User: The target is a peptidyl-prolyl cis-trans isomerase from Rhodothermales: MRKSLFLLPLLLLFAACDATDSDVASANSTVTVNYTGTLEDGTVFDQAQGATFNLAQTIPGFRDGVAGMRIGEQRTFVVPPEQGYGAQGVPGTIPPNATLTFEVELVDVL

The starting binder is a nanobody: EVQLVESGGGLVQAGGSLRLSCVASGITIDLHRIAWYRQPPGNERDWVATIKGSEIKYADSVKGRFTVSRDNAKNTLYLQMNSLEPEDTATYYCWDMLLDIWGQGTLVTVSS

Folding the sequences together gives this model.
Amino acid sequence: MRKSLFLLPLLLLFAACDATDSDVASANSTVTVNYTGTLEDGTVFDQAQGATFNLAQTIPGFRDGVAGMRIGEQRTFVVPPEQGYGAQGVPGTIPPNATLTFEVELVDVL
Amino acid sequence: EVQLVESGGGLVQAGGSLRLSCVASGITIDLHRIAWYRQPPGNERDWVATIKGSEIKYADSVKGRFTVSRDNAKNTLYLQMNSLEPEDTATYYCWDMLLDIWGQGTLVTVSS
């Protein structure tokens, strides 16, 4: 009883609980992220600090790669062209049929 | 919800100028890579220009005639189009690269 009592309440109180609904992003969460996107040759095609948006409104590879992250987690994932910008690419920025690598830090789930 | 809304299109004579606006809501536009595209009647969309922060790139067909700028206080991008030619006739769209979101477009018609 006494040996585990304070540990158990502290675990429950500090299990990353705050006033938010979840510490884990879902595929339709509104999130704040820091991210860097790179091409296979290492070129940075995009990056931002503190960008806020809904994951459902992102390219499929980004959405799927961020879904399941916890607040404070960093994750690196690869986006094949069919989940990115396909054969068209984005002229001047993303070549046709490019595989993308994202490094993302989940800052917040809103 | 994120939205991009273009405006400023209209009818202009060849040699004329127009300034288009793209107003963003639901994002901070400066944090996003945004592009201008255009779709001539009966044709596919063509890339026009892309901006992120201070980095701006232009299609060869518009270099020297078109200029992109941004007003962060109004969360708005601008496309200044000078020396317009009939071949510039198109519906102009702004597009968010990461979100894959298009505006509804604004029609520019350049008459000879």
């Amino acid at each position: 009883m006494r040996k585990s009592l304070f540990l158990l309440p502290l675990l429950l109180l500090f299990a990353a609980c705050d006033a938010t609904d979840s510490d884990v992003a879902s595929a339709n969460s509104t999130v704040t992220v820091n991210y860097t996107g790179t091409l296979e040759d290492g070129t940075v095609f995009d990056q931002a600090q503190g960008a806020t948006f809904n994951l459902a409104q992102t390219i499929p590879g980004f959405r799927d790669g961020v879904a399941g992250m916890r607040i404070g987690e960093q994750r690196t994932f690869v986006v094949p062209p069919e989940q990115g910008y396909g054969a068209q690419g984005v002229p001047g920025t993303i070549p046709p049929n490019a595989t993308l690598t994202f490094e993302v830090e989940l800052v917040d789930v809103l | 919800e994120v939205q991009l809304v273009e405006s400023g299109g209209g009818l202009v004579q060849a040699g004329g100028s127009l300034r288009l606006s793209c107003v963003a809501s639901g994002i901070t536009i400066d944090l996003h890579r945004i592009a201008w595209y255009r779709q001539p009647p009966g044709n596919e969309r063509d890339w026009v220009a892309t901006i992120k922060g201070s980095e701006i790139k232009y299609a060869d067909s518009v270099k020297g005639r078109f200029t992109v700028s941004r007003d962060n206080a109004k969360n708005t991008l601008y496309l200044q189009m000078n020396s317009l030619e009939p071949e510039d006739t198109a519906t102009y769209y702004c597009w968010d690269m990461l979100l894959d979101i298009w505006g509804q477009g604004t029609l520019v018609t350049v008459s000879s």

Where do they meet?

Advisor: The nanobody's CDR3 loop lies on a hydrophobic patch that includes target Tyr35, Phe53, Ile59, Phe62, Tyr85 and Phe102. CDR1 and CDR2 add polar contacts around target Asp46. Numbering is sequential along each chain, with no antibody scheme. All structures and binding outcomes here are computational estimates, not measurements.

User: What does Trp95 to Ile do in the nanobody?

Advisor: Trp95, in CDR3, rests against target Tyr85 and Val90. Predicted binding is much weaker, so the starting design remains the parent, the best design so far. Ile makes no lasting target contact, probably because it lacks the indole ring's reach.

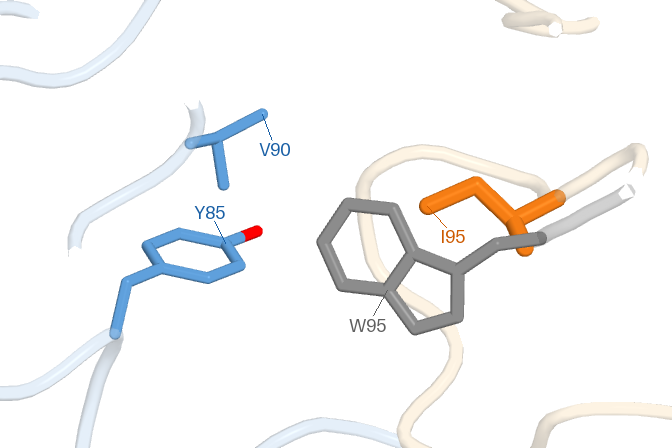
Trp95 to Ile beside target Tyr85 and Val90, with the old side chain gray, the new one orange and target residues blue. Only one of the repeated predictions is pictured each time, with dashes for its possible hydrogen bonds; only those that persist from model to model count as bonds in the text.

User: And Leu98 to Phe with Ile101 to Met?

Advisor: Both are in CDR3. Leu98 sits in a pocket of target Tyr35, Phe53, Ile59, Phe62 and Phe102, while Ile101 touches target Gln57. The mutant underperforms badly in silico and is dropped. Phe98 trades packing against target Ile59 for Thr58, and Met101 loses steady contact. Crowding or the lost contact could be responsible.

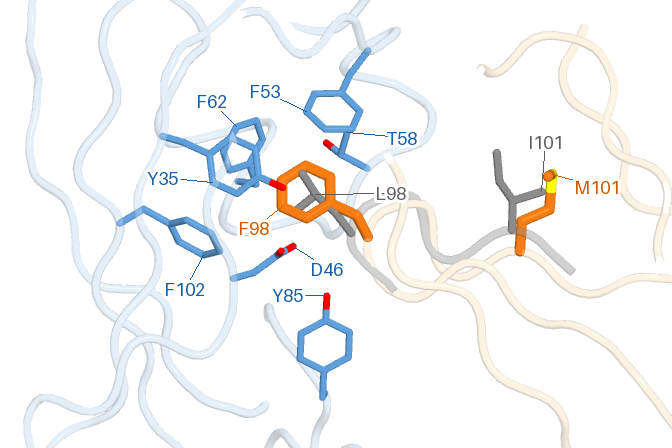
Leu98 to Phe and Ile101 to Met, with target Tyr35, Phe53, Thr58, Phe62 and Phe102.

User: What about Asp100 to Trp?

Advisor: This CDR3 aspartate only grazes target Gln57 and Ile59. Predicted binding is about the same, and the parent stays. Trp reaches target Tyr85, apparently for no net benefit.

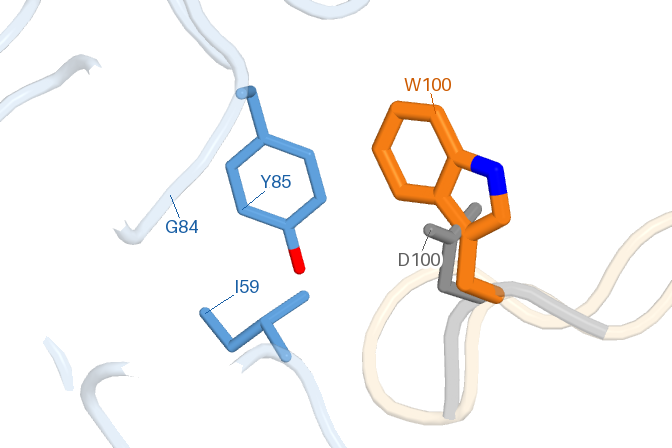
Asp100 to Trp near target Ile59, Gly84 and Tyr85.

User: Gly26 to Arg with Ile101 to Thr?

Advisor: Gly26, in CDR1, brushes target Thr52, and Ile101 leans on target Gln57. The pair is expected to help, and this mutant becomes the parent. Arg26 stays peripheral, while Thr101 hydrogen-bonds to target Gln57. Binder His32 also gains a hydrogen bond to the target's Thr52 backbone, and binder Arg33 a salt bridge to target Asp46. A hydroxyl plausibly suits glutamine's amide better than a hydrocarbon does, though either mutation may contribute.

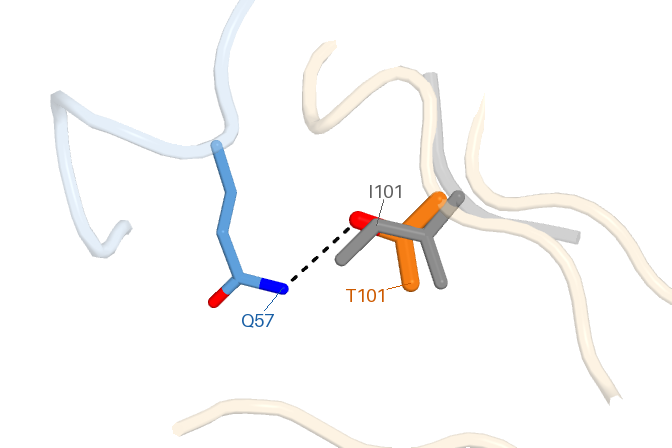
Ile101 to Thr beside target Gln57.

User: How does Leu31 to Pro with Leu98 to Met fare?

Advisor: Leu31, in CDR1, touches target Ala51, and Leu98 occupies the pocket. The modelled interaction gets much weaker, so neither is kept. Pro31 only skims target Ala48, and Met98 lacks leucine's packing with target Tyr35 and Ile59. Proline may distort the loop, or flexible methionine may fit less snugly.

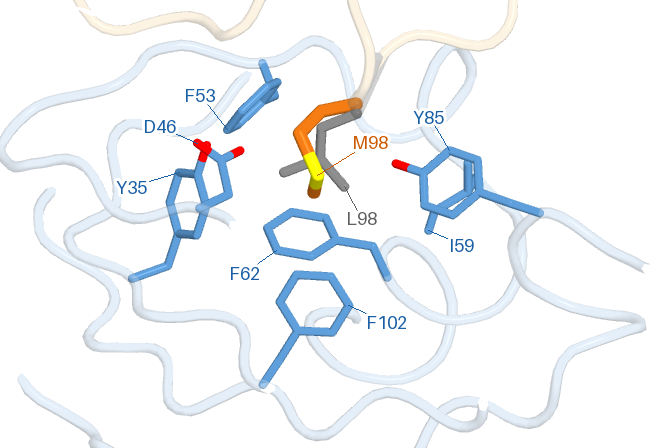
Leu98 to Met among target Tyr35, Phe53, Ile59, Phe62 and Phe102.

User: Thr28 to Asp with Leu99 to Arg?

Advisor: Thr28, in CDR1, has no stable target contact, while Leu99, in CDR3, lies against target Phe53 and Gln57. This mutant outperforms the parent in silico and replaces it. Asp28 stays clear of the target and Arg99 hardly meets it. However, binder Val2 and Ile27 now touch target Asn54 and Thr52 respectively, and binder Asp100 forms a backbone hydrogen bond with target Gln57. The gain may come from these other residues settling closer.

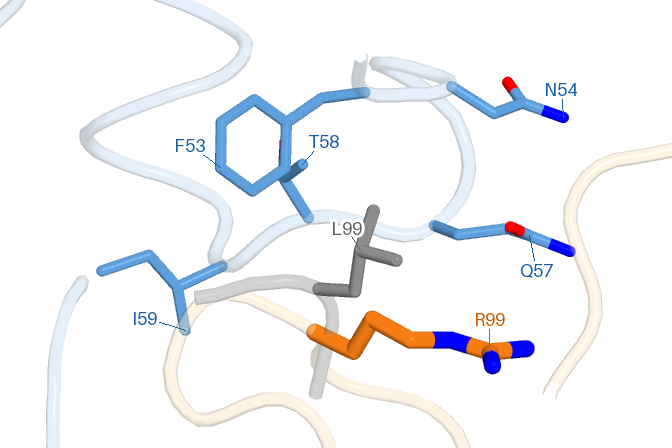
Leu99 to Arg near target Phe53, Gln57, Thr58 and Ile59.

User: What happens with Asp100 to Tyr?

Advisor: Besides that backbone bond, Asp100 now rests on target Thr58 and Ile59. The mutation is predicted to weaken binding and is set aside. Tyr keeps the same contacts, so they do not explain the loss.

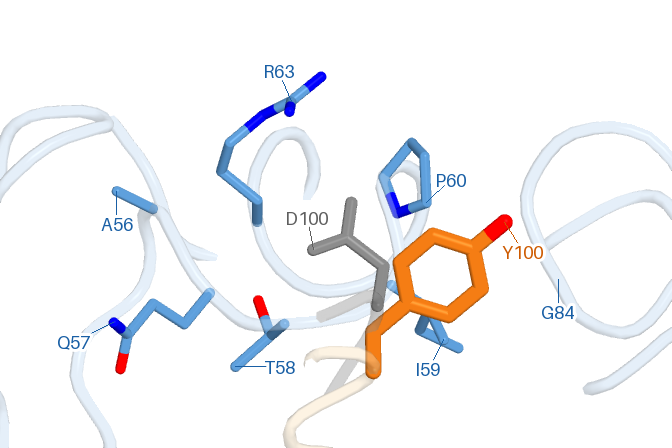
Asp100 to Tyr with target Gln57, Thr58, Ile59 and Arg63.

User: Leu98 to Trp?

Advisor: Leu98 fills the aromatic pocket, its backbone hydrogen-bonded to that of target Ile59. Trp is expected to hurt greatly, so Leu stays. The new residue keeps the backbone bond and adds a hydrogen bond to target Tyr35, but both it and binder Asp100 lose packing against target Ile59. The ring is probably too bulky to seat well.

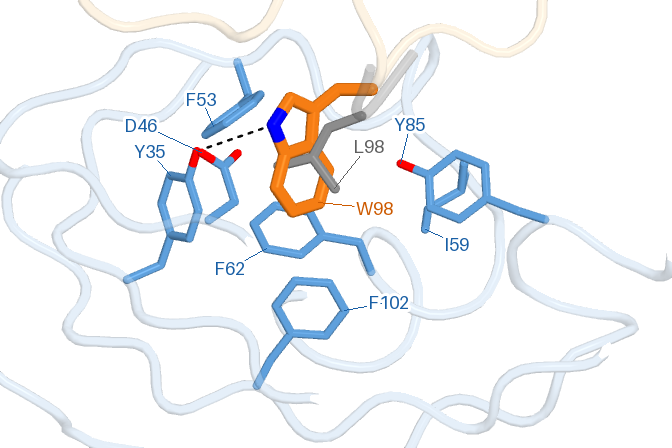
Leu98 to Trp among target Tyr35, Phe53, Ile59, Phe62 and Phe102.

User: And His32 to Glu with Thr101 to Gln?

Advisor: His32, in CDR1, bonds to the target's Thr52 backbone and lies on its Phe53. Thr101 only grazes target Gln57 in this parent. Predicted binding is weaker, and the pair is dropped. Gln101 hydrogen-bonds to target Gln57, but Glu32 disengages, and binder Val2, Ile27 and Leu31 lose their packing. A loosened CDR1 seems the likelier cause, though neither mutation is isolated.

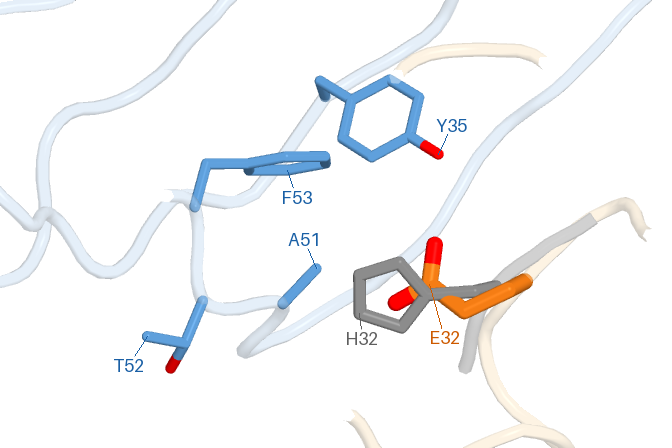
His32 to Glu near target Tyr35, Ala51, Thr52 and Phe53.

User: Ile27 to Tyr?

Advisor: Ile27, in CDR1, sits against target Thr52. The modelled interaction gets far weaker, leaving the parent unchanged. Tyr finds no steady contact, and binder Val2 comes off target Asn54, suggesting that the ring cannot fit where the compact isoleucine does.

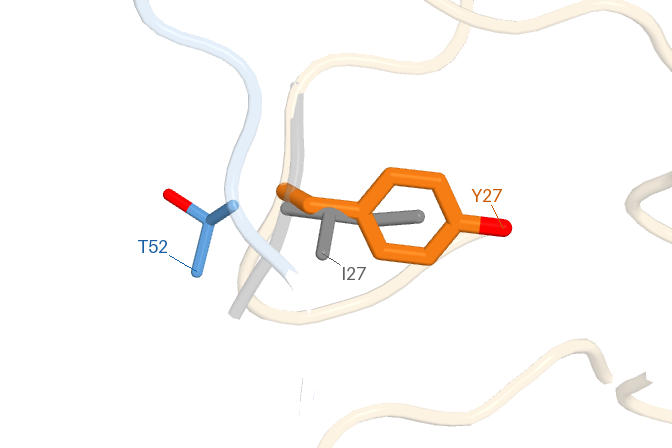
Ile27 to Tyr beside target Thr52.

User: What about Lys52 to Ser with Lys57 to Asn?

Advisor: Both are in CDR2. Lys52 forms a salt bridge with target Asp46 and bonds to the target's Gln47 backbone, while Lys57 touches and hydrogen-bonds to target Gly92. The pair is predicted to weaken binding sharply and is discarded. The salt bridge and hydrogen bonds vanish, and the nanobody shifts on the target. Shorter, neutral side chains presumably cannot replace lysine's reach and charge.

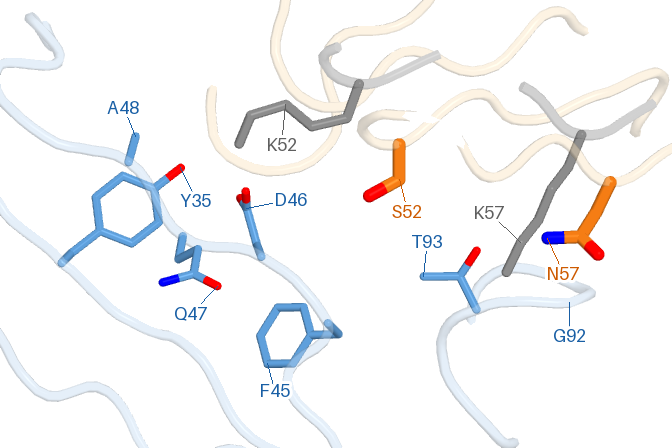
Lys52 to Ser and Lys57 to Asn, with target Phe45, Asp46, Gln47 and Gly92.

User: Arg99 to Gly?

Advisor: Arg99 makes only glancing contact with target Gln57, Thr58 and Ile59. Predicted binding is stronger, making this the new parent. Gly itself touches little, but binder Met97 reaches target Ile94 and binder Thr101 regains its bond to target Gln57. Some contacts go, including binder Asp100's backbone bond. Removing the side chain may let CDR3 settle more comfortably.

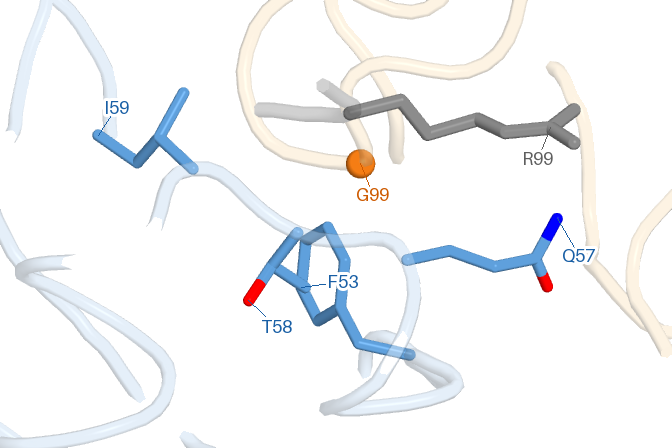
Arg99 to Gly near target Phe53, Gln57, Thr58 and Ile59.

User: How about Thr50 to Val?

Advisor: Thr50, in CDR2, just brushes target Thr93. The mutant performs about level in silico and is not adopted. Val makes the same faint contact, so the hydroxyl seems unimportant.

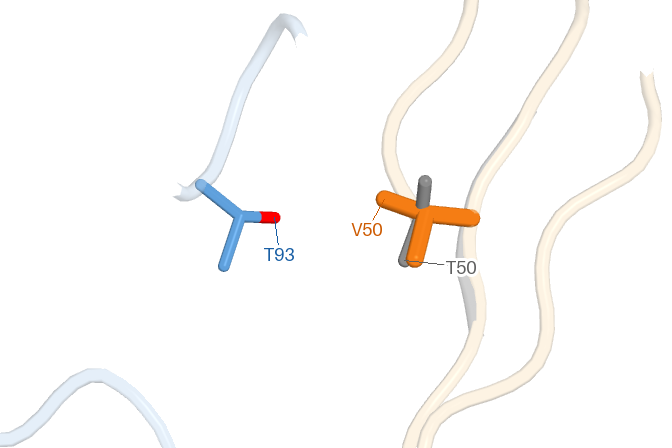
Thr50 to Val beside target Thr93.

User: Trp95 to Val with Asp100 to Phe?

Advisor: Trp95 covers target Tyr85 and Val90, and Asp100 meets target Thr58 and Ile59. This mutant underperforms in silico, so the parent stands. Phe100 touches target Ile59 and Tyr85, but Val95 loses contact and binder Met97 sheds some packing. As with Ile95, the missing indole is a likely cause.

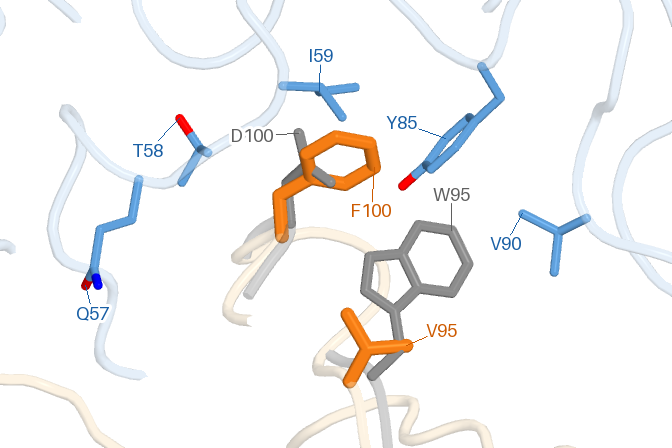
Trp95 to Val and Asp100 to Phe, with target Thr58, Ile59, Tyr85 and Val90.

User: And Gly99 to Leu with Thr101 to Ile?

Advisor: Both restore starting residues. Gly99 skims target Phe53, Gln57 and Thr58, and Thr101 bonds to that Gln57. The pair is expected to hurt considerably and is not kept. Both new side chains press against target Gln57, and Leu99 against target Phe53 too. Yet the hydrogen bonds from binder positions 101 and 32 disappear, as does binder Arg33's salt bridge. The added hydrophobic bulk may hold polar partners apart.

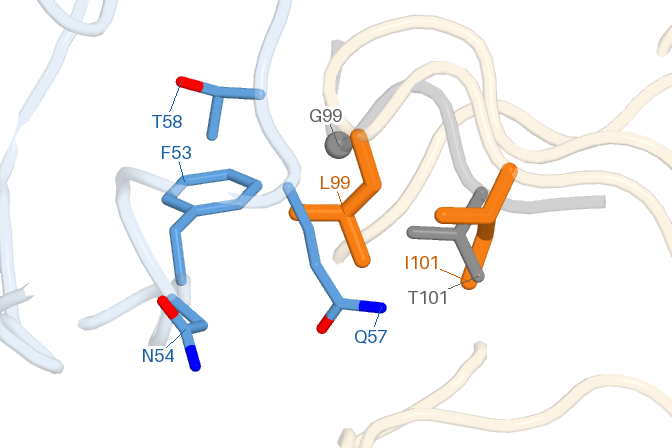
Gly99 to Leu and Thr101 to Ile, with target Phe53, Asn54, Gln57 and Thr58.

User: Leu98 to Val?

Advisor: Leu98 still contacts target Tyr35, Phe53, Ile59, Phe62 and Phe102. The modelled interaction is essentially unchanged, and Leu is retained. Val keeps the phenylalanine contacts and the backbone bond to target Ile59, which appear sufficient.

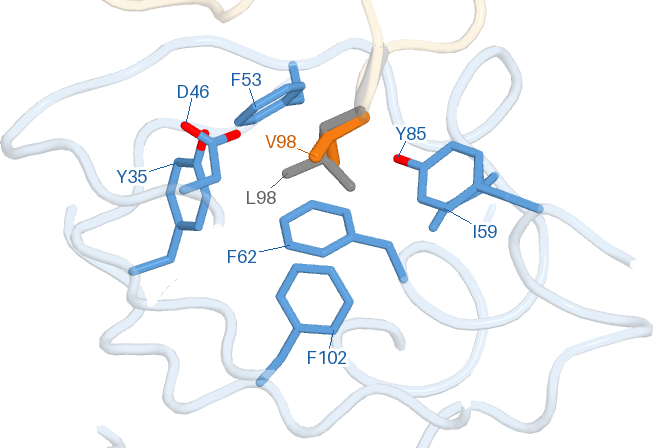
Leu98 to Val among target Tyr35, Phe53, Ile59, Phe62 and Phe102.

User: His32 to Leu with Asp100 to Tyr?

Advisor: His32 engages target Thr52 and Phe53, and Asp100 lies along target Thr58 and Ile59. Predicted binding is far weaker, and both mutations are dropped. The packing survives, but leucine's side chain cannot hydrogen-bond to the target's Thr52 backbone. That loss may add to the penalty seen earlier for Tyr100 alone.

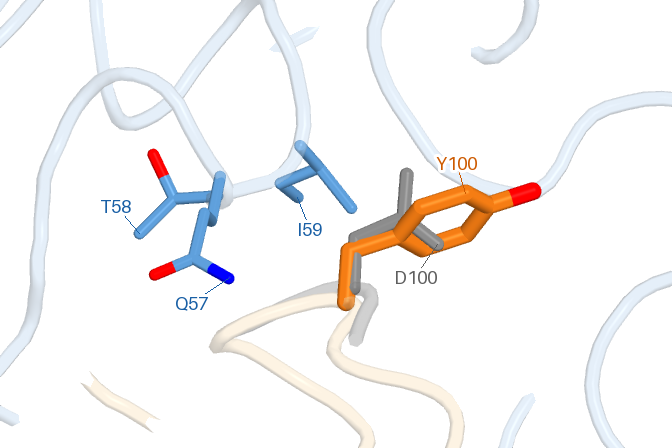
Asp100 to Tyr beside target Gln57, Thr58 and Ile59.

User: Which design comes out best overall?

Advisor: It carries Gly26 to Arg, Thr28 to Asp, Leu99 to Gly and Ile101 to Thr: EVQLVESGGGLVQAGGSLRLSCVASRIDIDLHRIAWYRQPPGNERDWVATIKGSEIKYADSVKGRFTVSRDNAKNTLYLQMNSLEPEDTATYYCWDMLGDTWGQGTLVTVSS

Its predicted binding is far stronger than the starting design's, and its interface is modelled with confidence.

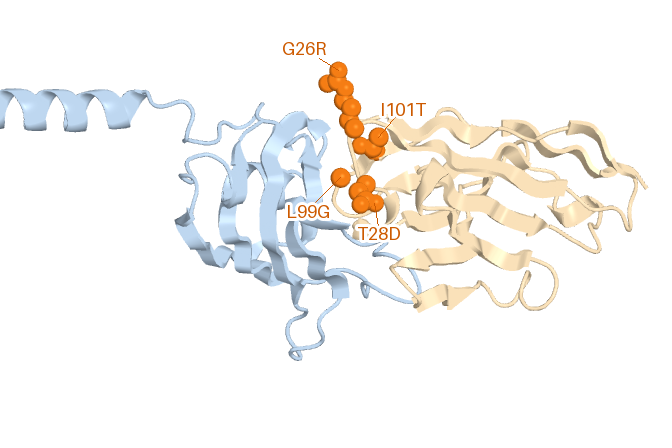
The final complex, with the target pale blue, the binder pale orange and side chains that differ from the start as orange spheres.

User: What does this target want from a binder?

Advisor: The predictions favor a hydrophobic CDR3 core: Trp95 against target Tyr85 and Val90, and a branched aliphatic residue, Leu or Val, at binder position 98 in the aromatic pocket. Binder Met97 also packs widely, though no mutant tests it. Beside this core, they favor Gly at 99, Asp at 100 and, less certainly, Thr at 101 bonding to target Gln57.

In the other loops, they favor compact Ile27 and hydrogen-bonding His32 near target Thr52, positive Arg33 and Lys52 at target Asp46, and Lys57 reaching target Gly92. Of these, only Ile27 is tested alone, and Arg33 is never varied. Binder Arg26 and Asp28 have no separately established benefit.

The predictions argue against shrinking binder Trp95, removing both CDR2 lysines, or placing Tyr at 27 or 100 or Trp at 98. Phe and Met at 98 are also suspect. Extra bulk can add contacts and still leave the modelled interaction no stronger.